# Tuning a nanobody against a DUF1795 domain-containing protein

A phenylalanine on one of the target's helices is the landmark of this site, an aromatic ring in a largely helical surface with nonpolar patches and acidic side chains. The target is a DUF1795 domain-containing protein, possibly one domain of it, and the binder is a nanobody. All structures and binding outcomes here are computed predictions, with no affinity measurements behind them.

Target: MNKYLITLLISLASFSVWADNCEQRKLSFGELPFEQSDGLVVIIGPYQFNLPGAPIALVAFDGIMAAYPEKKYVSYQLIPNDSVAAALSQFTTKKLSSADLDRYLYGLYSVESLNEADQALVRAMRSDMQLDCRARLTSFTVGSGVQAIFQEATPTDPEHRILLFANDSTYLISVRGDKEMALNVLQTIALKQQ

Starting nanobody: QVQLVESGGGLVQAGGSLRLSCAASGLTYSPLISGWFRQAPGKEREFVAAILRDGTTYYADSVKGRFTISRDNSKNTQYLQMNSLKPEDTAVYYCAALVFLPPRYRSVDLYWGQGTQVTVSS

Numbering is sequential along each chain and follows no antibody scheme. Mutations always refer to the binder.

The landmark is target Phe91. At the start, binder Ile33, Phe37, Tyr58 and Leu110 gather around it, while binder Arg53 and Arg106 form salt bridges with target Asp128 and Asp102, respectively. Each mutant is built on and compared with the running best, initially the starting nanobody.

## p.Thr56Ile + p.Leu98Val + p.Arg106Ala

Predicted affinity after these three mutations is about unchanged, and none is kept. In CDR2, Ile56 only grazes target Ala120, where threonine rested. In CDR3, Val98 exchanges leucine's contacts with target Ala87 and Leu88 for Phe91. Ala106 gives up target Ile79 and the Asp102 salt bridge, touching Met129 instead. The bridge seems dispensable in this combination, although gains and losses could be cancelling.

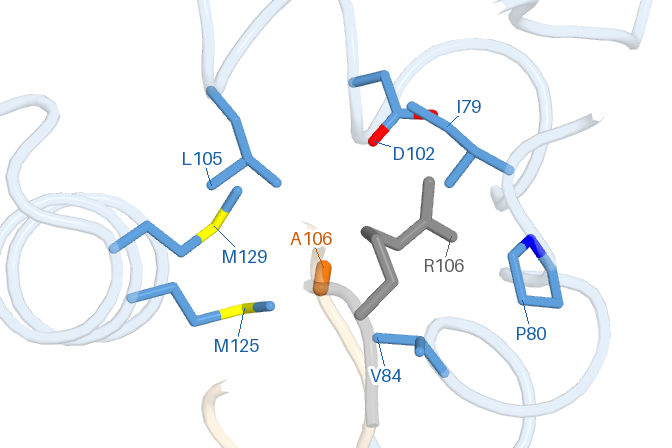
Close-up of p.Arg106Ala near target Ile79, Asp102 and Met129, with the old side chain gray, the new one orange and target residues blue. Only one of the repeated predictions is pictured each time, with dashes for its possible hydrogen bonds; the text follows the consensus of the predictions, so the two can differ.

## p.Tyr105Thr

Relative to the running best, p.Tyr105Thr seems to leave predicted complex formation unaffected, and it is not adopted. The CDR3 tyrosine hydrogen-bonds to target Asp102 and leans on Met129, whereas the shorter threonine makes no lasting contact. Those interactions apparently contribute little overall.

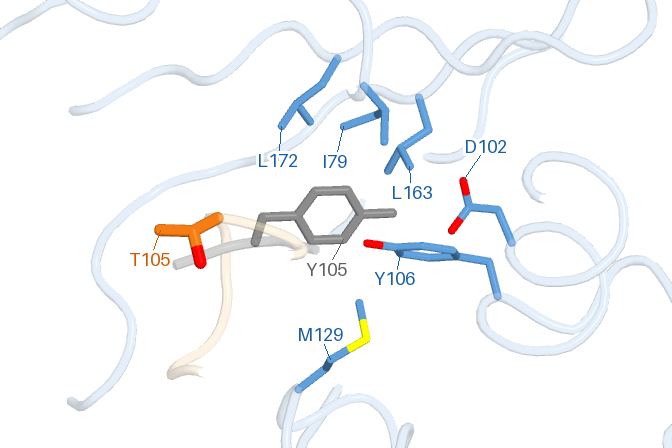
The p.Tyr105Thr mutation beside target Ile79, Asp102 and Met129.

## p.Ser30Leu + p.Arg104Pro + p.Tyr105Thr

This triple mutant moves predicted affinity up and becomes the running best. Position 30 in CDR1 and positions 104 and 105 in CDR3 all end up without steady target contacts, and only Tyr105 had any to lose. Nearby, binder Pro103 gains target Met129, and binder Val108 gains target Ala87. Proline restricts the backbone and may settle the loop, but the credit cannot be assigned to one mutation.

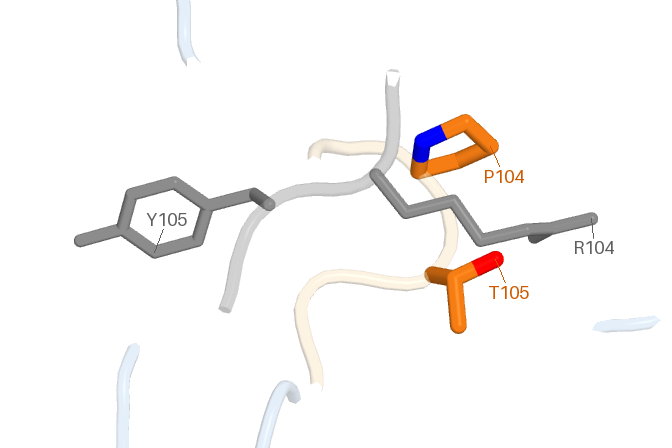
The p.Tyr105Thr and p.Arg104Pro mutations, with the old binder laid onto the new pose and no target residue close enough to draw.

## p.Ile33Phe

With p.Ile33Phe included, the binder is predicted to fall far behind the running best, so isoleucine stays. This CDR1 side chain spans target Phe91 and Leu121, but phenylalanine keeps only Phe91. The pose shifts, and binder Leu32 also loses target Leu121. A rigid ring probably cannot fit the space that the branched side chain fills.

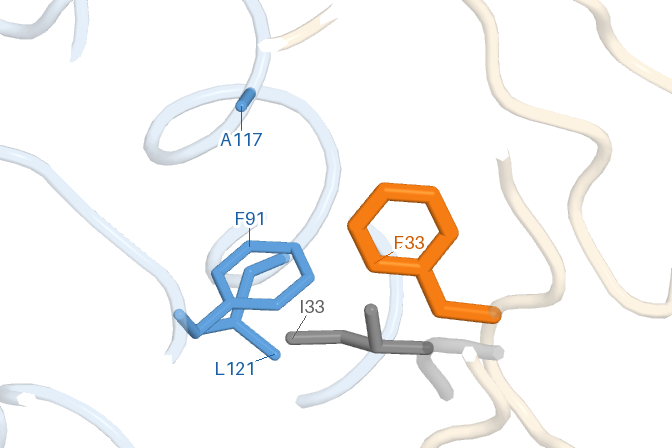
The p.Ile33Phe mutation among target Phe91, Ala117 and Leu121.

## p.Arg53Ser

What p.Arg53Ser produces is essentially unaltered predicted binding, and the running best stands. In CDR2, a hydrogen bond from serine replaces arginine's salt bridge with target Asp128. A small polar partner seems sufficient for this carboxylate.

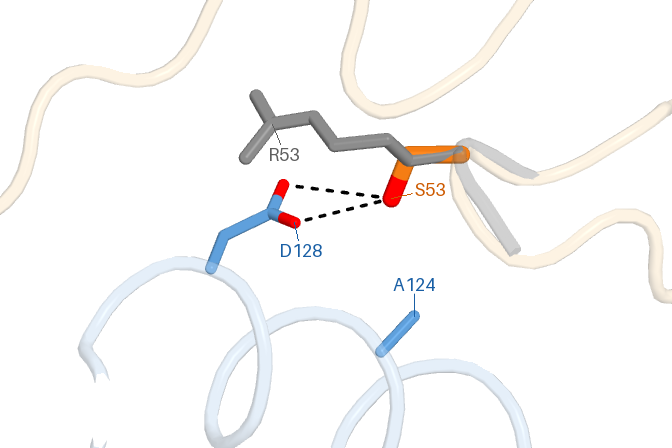
The p.Arg53Ser mutation near target Ala124 and Asp128, with the old binder laid onto the new pose.

## p.Pro104Leu

Modelled next is p.Pro104Leu, which appears to impair binding and is discarded. Neither residue at this CDR3 position holds a target contact. However, the contacts of binder Pro103 with target Met129 and binder Val108 with target Ala87, which arrived with the triple mutant, both disappear. This suggests that proline works through loop shape.

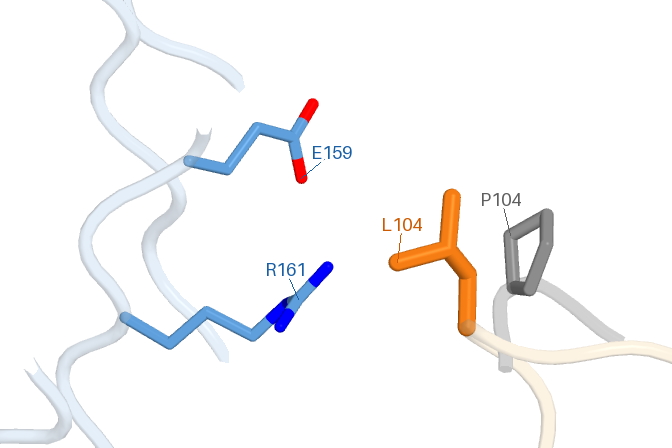
The p.Pro104Leu mutation near target Glu159 and Arg161.

## p.Leu98Asn

Predicted affinity after p.Leu98Asn is sharply reduced, so leucine remains. In the running best, this CDR3 residue lies against target Ala87, Leu88 and Phe91, and asparagine retains only Phe91. Binder Pro102 and Pro103 lose contacts too. An amide likely pays to shed its water here without finding hydrogen-bond partners among these nonpolar side chains.

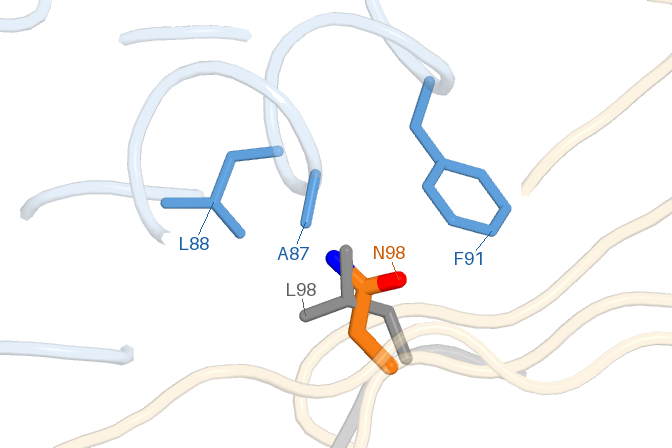
The p.Leu98Asn mutation facing target Ala87, Leu88 and Phe91.

## p.Arg53Trp

Relative to the running best, p.Arg53Trp seems to disfavor complex formation in the model, and it is dropped. Tryptophan hydrogen-bonds to the backbone of target Ala124 and lies against Ala124 and Ser127, but abandons the Asp128 salt bridge. Binder Leu32 also loses target Leu121. Since serine is tolerated, the likely problem is bulk or an unpartnered Asp128, more than the missing charge.

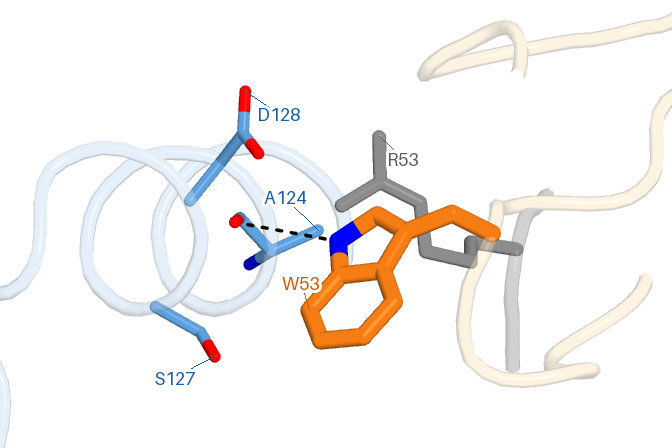
The p.Arg53Trp mutation alongside target Ala124, Ser127 and Asp128.

## p.Pro104Asp

The p.Pro104Asp mutant moves predicted affinity down and is set aside. Aspartate forms a salt bridge with target Arg161, where proline had no contact. Yet binder Pro102 loses target Asp128, and binder Val108 again loses target Ala87. With two different replacements faring worse, proline's backbone constraint looks more valuable than this new ion pair.

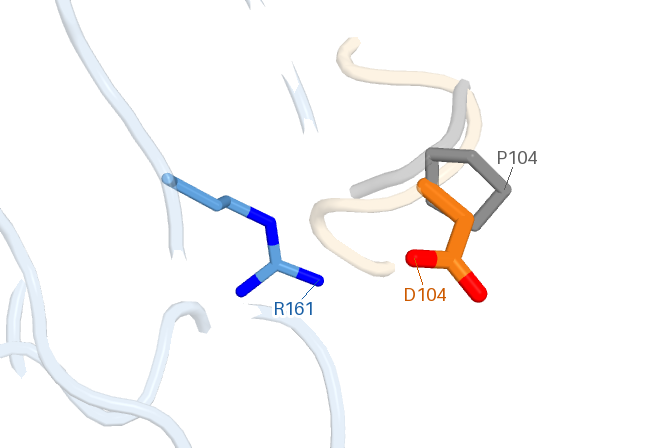
The p.Pro104Asp mutation with target Arg161.

## p.Leu52Met + p.Pro102Val + p.Val108Met

With these three mutations included, the binder is expected to underperform the running best by a wide margin, and none is kept. In CDR2, Met52 adds target Ala117 to leucine's Ala120 contact. In CDR3, Val102 loses proline's contact with target Asp128, while Met108 keeps target Val84 and trades Ala87 for Met125. The pose shifts, and binder Leu98 loses target Phe91. Longer side chains may crowd the interface, but no single culprit is identifiable.

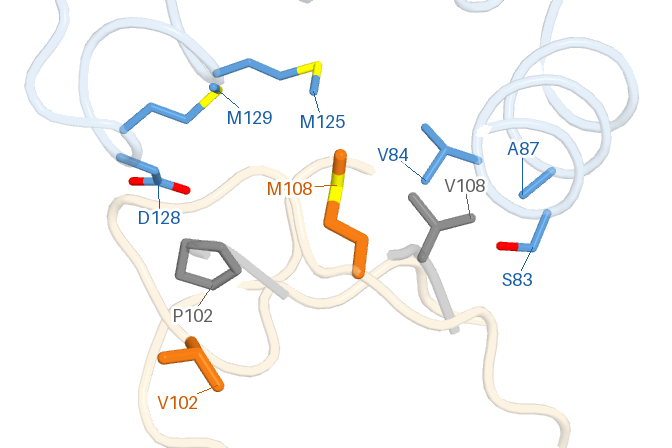
The p.Val108Met and p.Pro102Val mutations near target Val84, Ala87, Met125 and Asp128.

## p.Arg106Glu

What p.Arg106Glu produces is weaker predicted binding, so arginine stays. In the running best, this CDR3 arginine lies along target Ile79 and Met129, hydrogen-bonds to Asn81 and pairs with Asp102. Glutamate holds none of these contacts. Because alanine is tolerated in the earlier combination, repulsion from target Asp102 is a plausible cost beyond simply losing arginine.

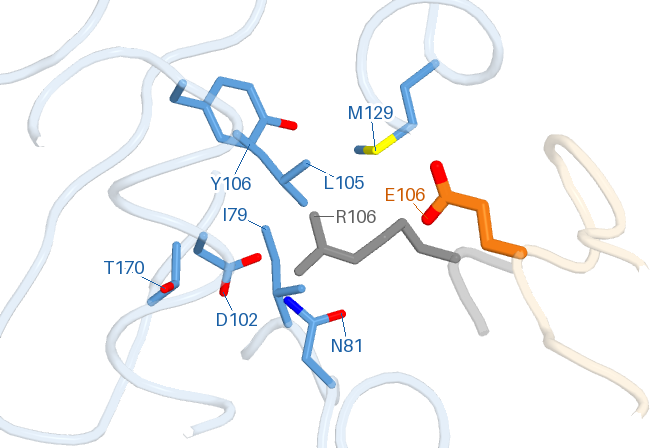
The p.Arg106Glu mutation near target Ile79, Asn81, Asp102 and Met129.

## p.Leu98Ala

Modelling p.Leu98Ala leaves binding about where it was, and the mutation is not retained. Alanine withdraws from target Ala87 and Leu88 and just brushes Phe91. The comparison with asparagine is instructive: both shed contacts, but only the polar residue is penalized. This patch seems to tolerate empty space better than an amide.

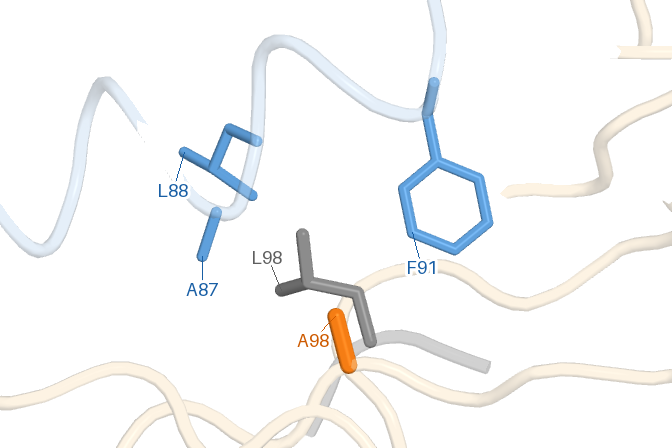
The p.Leu98Ala mutation opposite target Ala87, Leu88 and Phe91.

## p.Pro102Asn

Predicted affinity after p.Pro102Asn is improved, making this mutant the running best. The CDR3 proline touches target Asp128, while asparagine has no persistent contact. Binder Pro103 picks up target Asp128 and binder Arg53 gains target Ala124, although binder Leu32 and Leu98 lose some packing. The loop may settle differently, but these mixed changes do not clearly explain the gain.

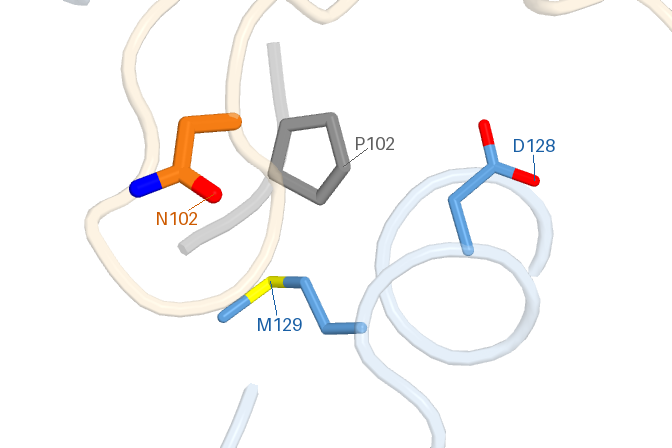
The p.Pro102Asn mutation near target Asp128 and Met129.

## p.Thr105Lys

Relative to the running best, p.Thr105Lys is predicted to strongly disfavor complex formation, so threonine stays. At this stage the CDR3 threonine skims target Gln77 and Ile79, whereas lysine forms a salt bridge with target Asp62. Farther away, packing is reshuffled, and binder Ile33 loses target Leu121. Reaching for the charge may disturb the fit, though the size of the loss is hard to explain from contacts.

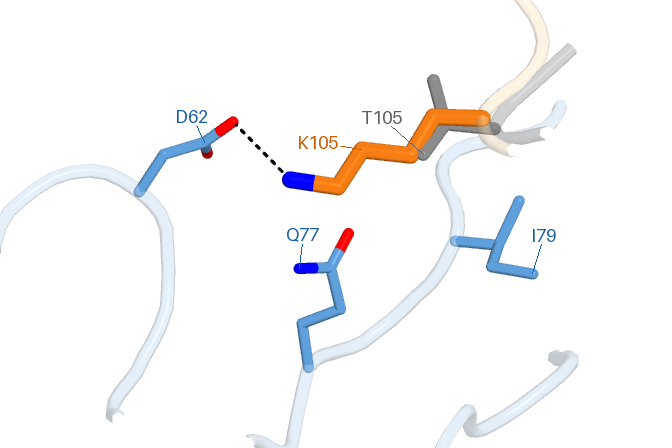
The p.Thr105Lys mutation with target Asp62, Gln77 and Ile79.

## p.Leu110Tyr

The p.Leu110Tyr mutant lowers predicted affinity and goes no further. Late in CDR3, leucine rests on target Gln90 and Phe91, but tyrosine leaves both for Ala87. As at binder position 33, an aromatic ring seems a poorer fit beside target Phe91 than a branched aliphatic side chain.

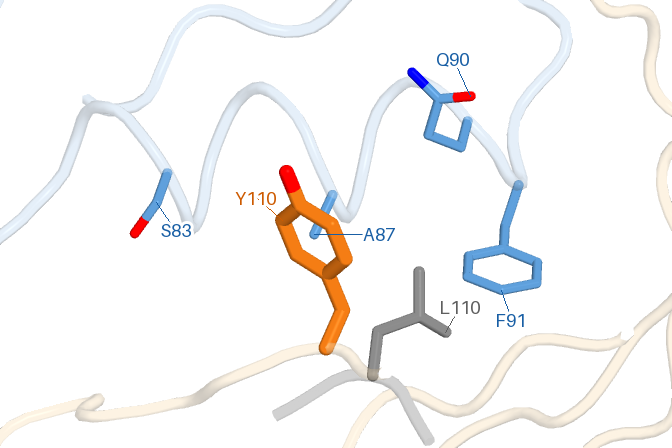
The p.Leu110Tyr mutation beside target Ala87, Gln90 and Phe91.

## p.Leu98Phe

With p.Leu98Phe included, the binder is expected to outbind the running best and takes its place. Since p.Pro102Asn, this CDR3 leucine has only light contact with target Ala87, Leu88 and Phe91. Phenylalanine sits against Ala87 and reaches Leu121, and binder Arg106 gains a hydrogen bond to the backbone of target Pro80. The larger nonpolar ring probably fills space that the smaller residues leave open.

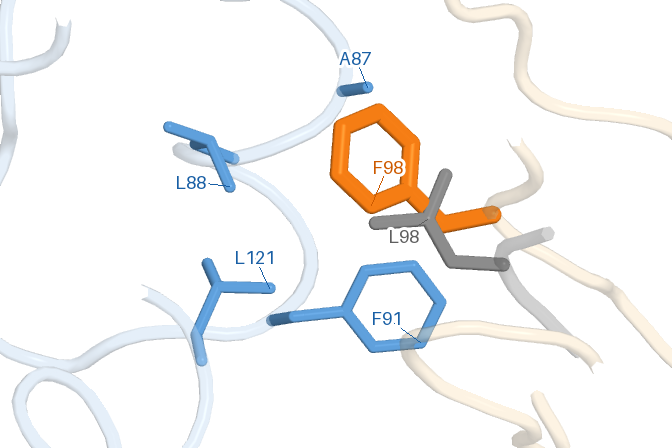
The p.Leu98Phe mutation among target Ala87, Leu88, Phe91 and Leu121.

## p.Tyr58Leu

What p.Tyr58Leu produces is little change in predicted binding, so tyrosine remains. In CDR2, leucine keeps target Ala117 but loses both the packing on Phe91 and the hydrogen bond to its backbone. Binder Pro104 and Leu110 gain contacts with target Arg161 and Gln90, respectively, which may compensate.

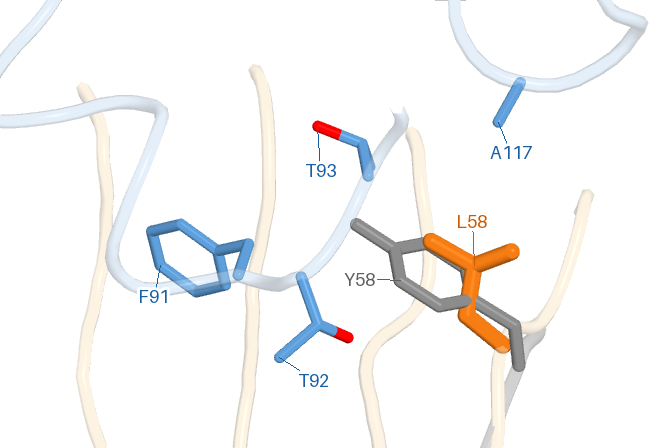
The p.Tyr58Leu mutation near target Phe91, Thr92 and Ala117.

## p.Tyr29Leu

Modelled here is p.Tyr29Leu, which appears to impair binding severely and is not kept. Neither CDR1 side chain makes steady contact with the target. Even so, binder Ala50, Leu52 and Phe98 lose target Phe91, Ala117 and Leu121, respectively. Tyrosine may support the binding loops from within, although the contacts give no direct explanation.

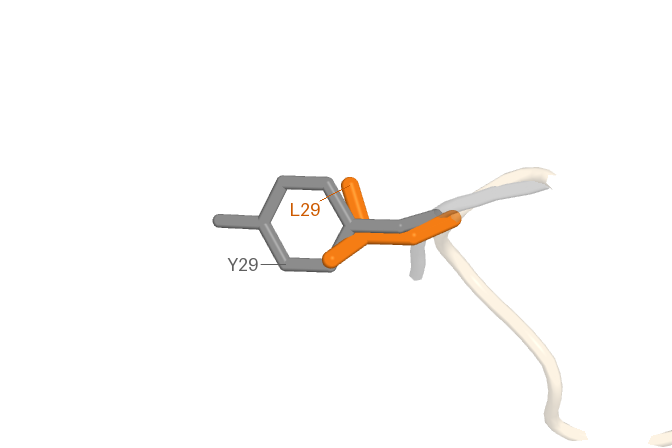
The p.Tyr29Leu mutation, with the old binder laid onto the new pose and no target residue near enough to draw.

## The final design

The overall best carries p.Ser30Leu + p.Leu98Phe + p.Pro102Asn + p.Arg104Pro + p.Tyr105Thr. It is predicted to bind far better than the starting nanobody, and its interface is modelled with confidence.

Final nanobody: QVQLVESGGGLVQAGGSLRLSCAASGLTYLPLISGWFRQAPGKEREFVAAILRDGTTYYADSVKGRFTISRDNSKNTQYLQMNSLKPEDTAVYYCAAFVFLNPPTRSVDLYWGQGTQVTVSS

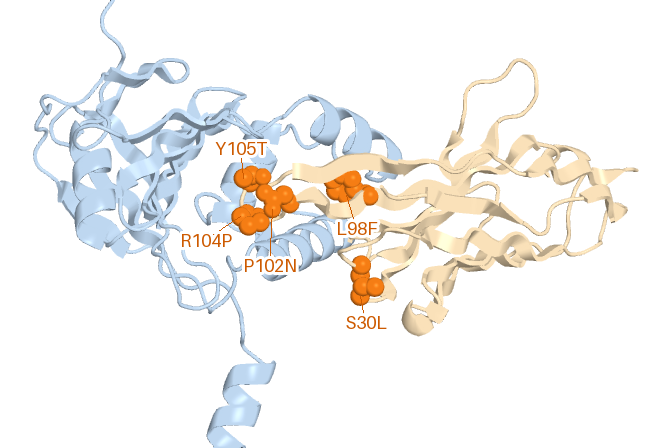
The whole final complex, with the target pale blue, the binder pale orange and side chains that differ from the start as orange spheres.

## What this target wants from a binder

The predictions favor well-fitted nonpolar packing on target Ala87, Phe91 and Leu121. That means branched side chains at binder Ile33 and Leu110, and an aromatic ring at Phe98. Binder Phe37 and Tyr58 also border target Phe91, though leucine can stand in for Tyr58. Binder Leu32, Phe100 and Pro103 cover the patch around target Met125 and Met129, but are never varied.

At the target's acidic residues, the predictions favor compatible partners without demanding salt bridges. Binder position 53 accepts arginine or serine opposite target Asp128. Binder Arg106 pairs with target Asp102 and also packs widely, although alanine passes in one combination. Binder Tyr29, Asn102 and Pro104 are favored despite lacking steady contacts, possibly for their effects on loop shape.

On the binder, the predictions argue against aromatic bulk at 33, 53 and 110, a polar amide at 98 and a negative charge at 106. They also discourage aspartate at 104 and lysine at 105, each of which makes a new salt bridge yet lowers predicted affinity.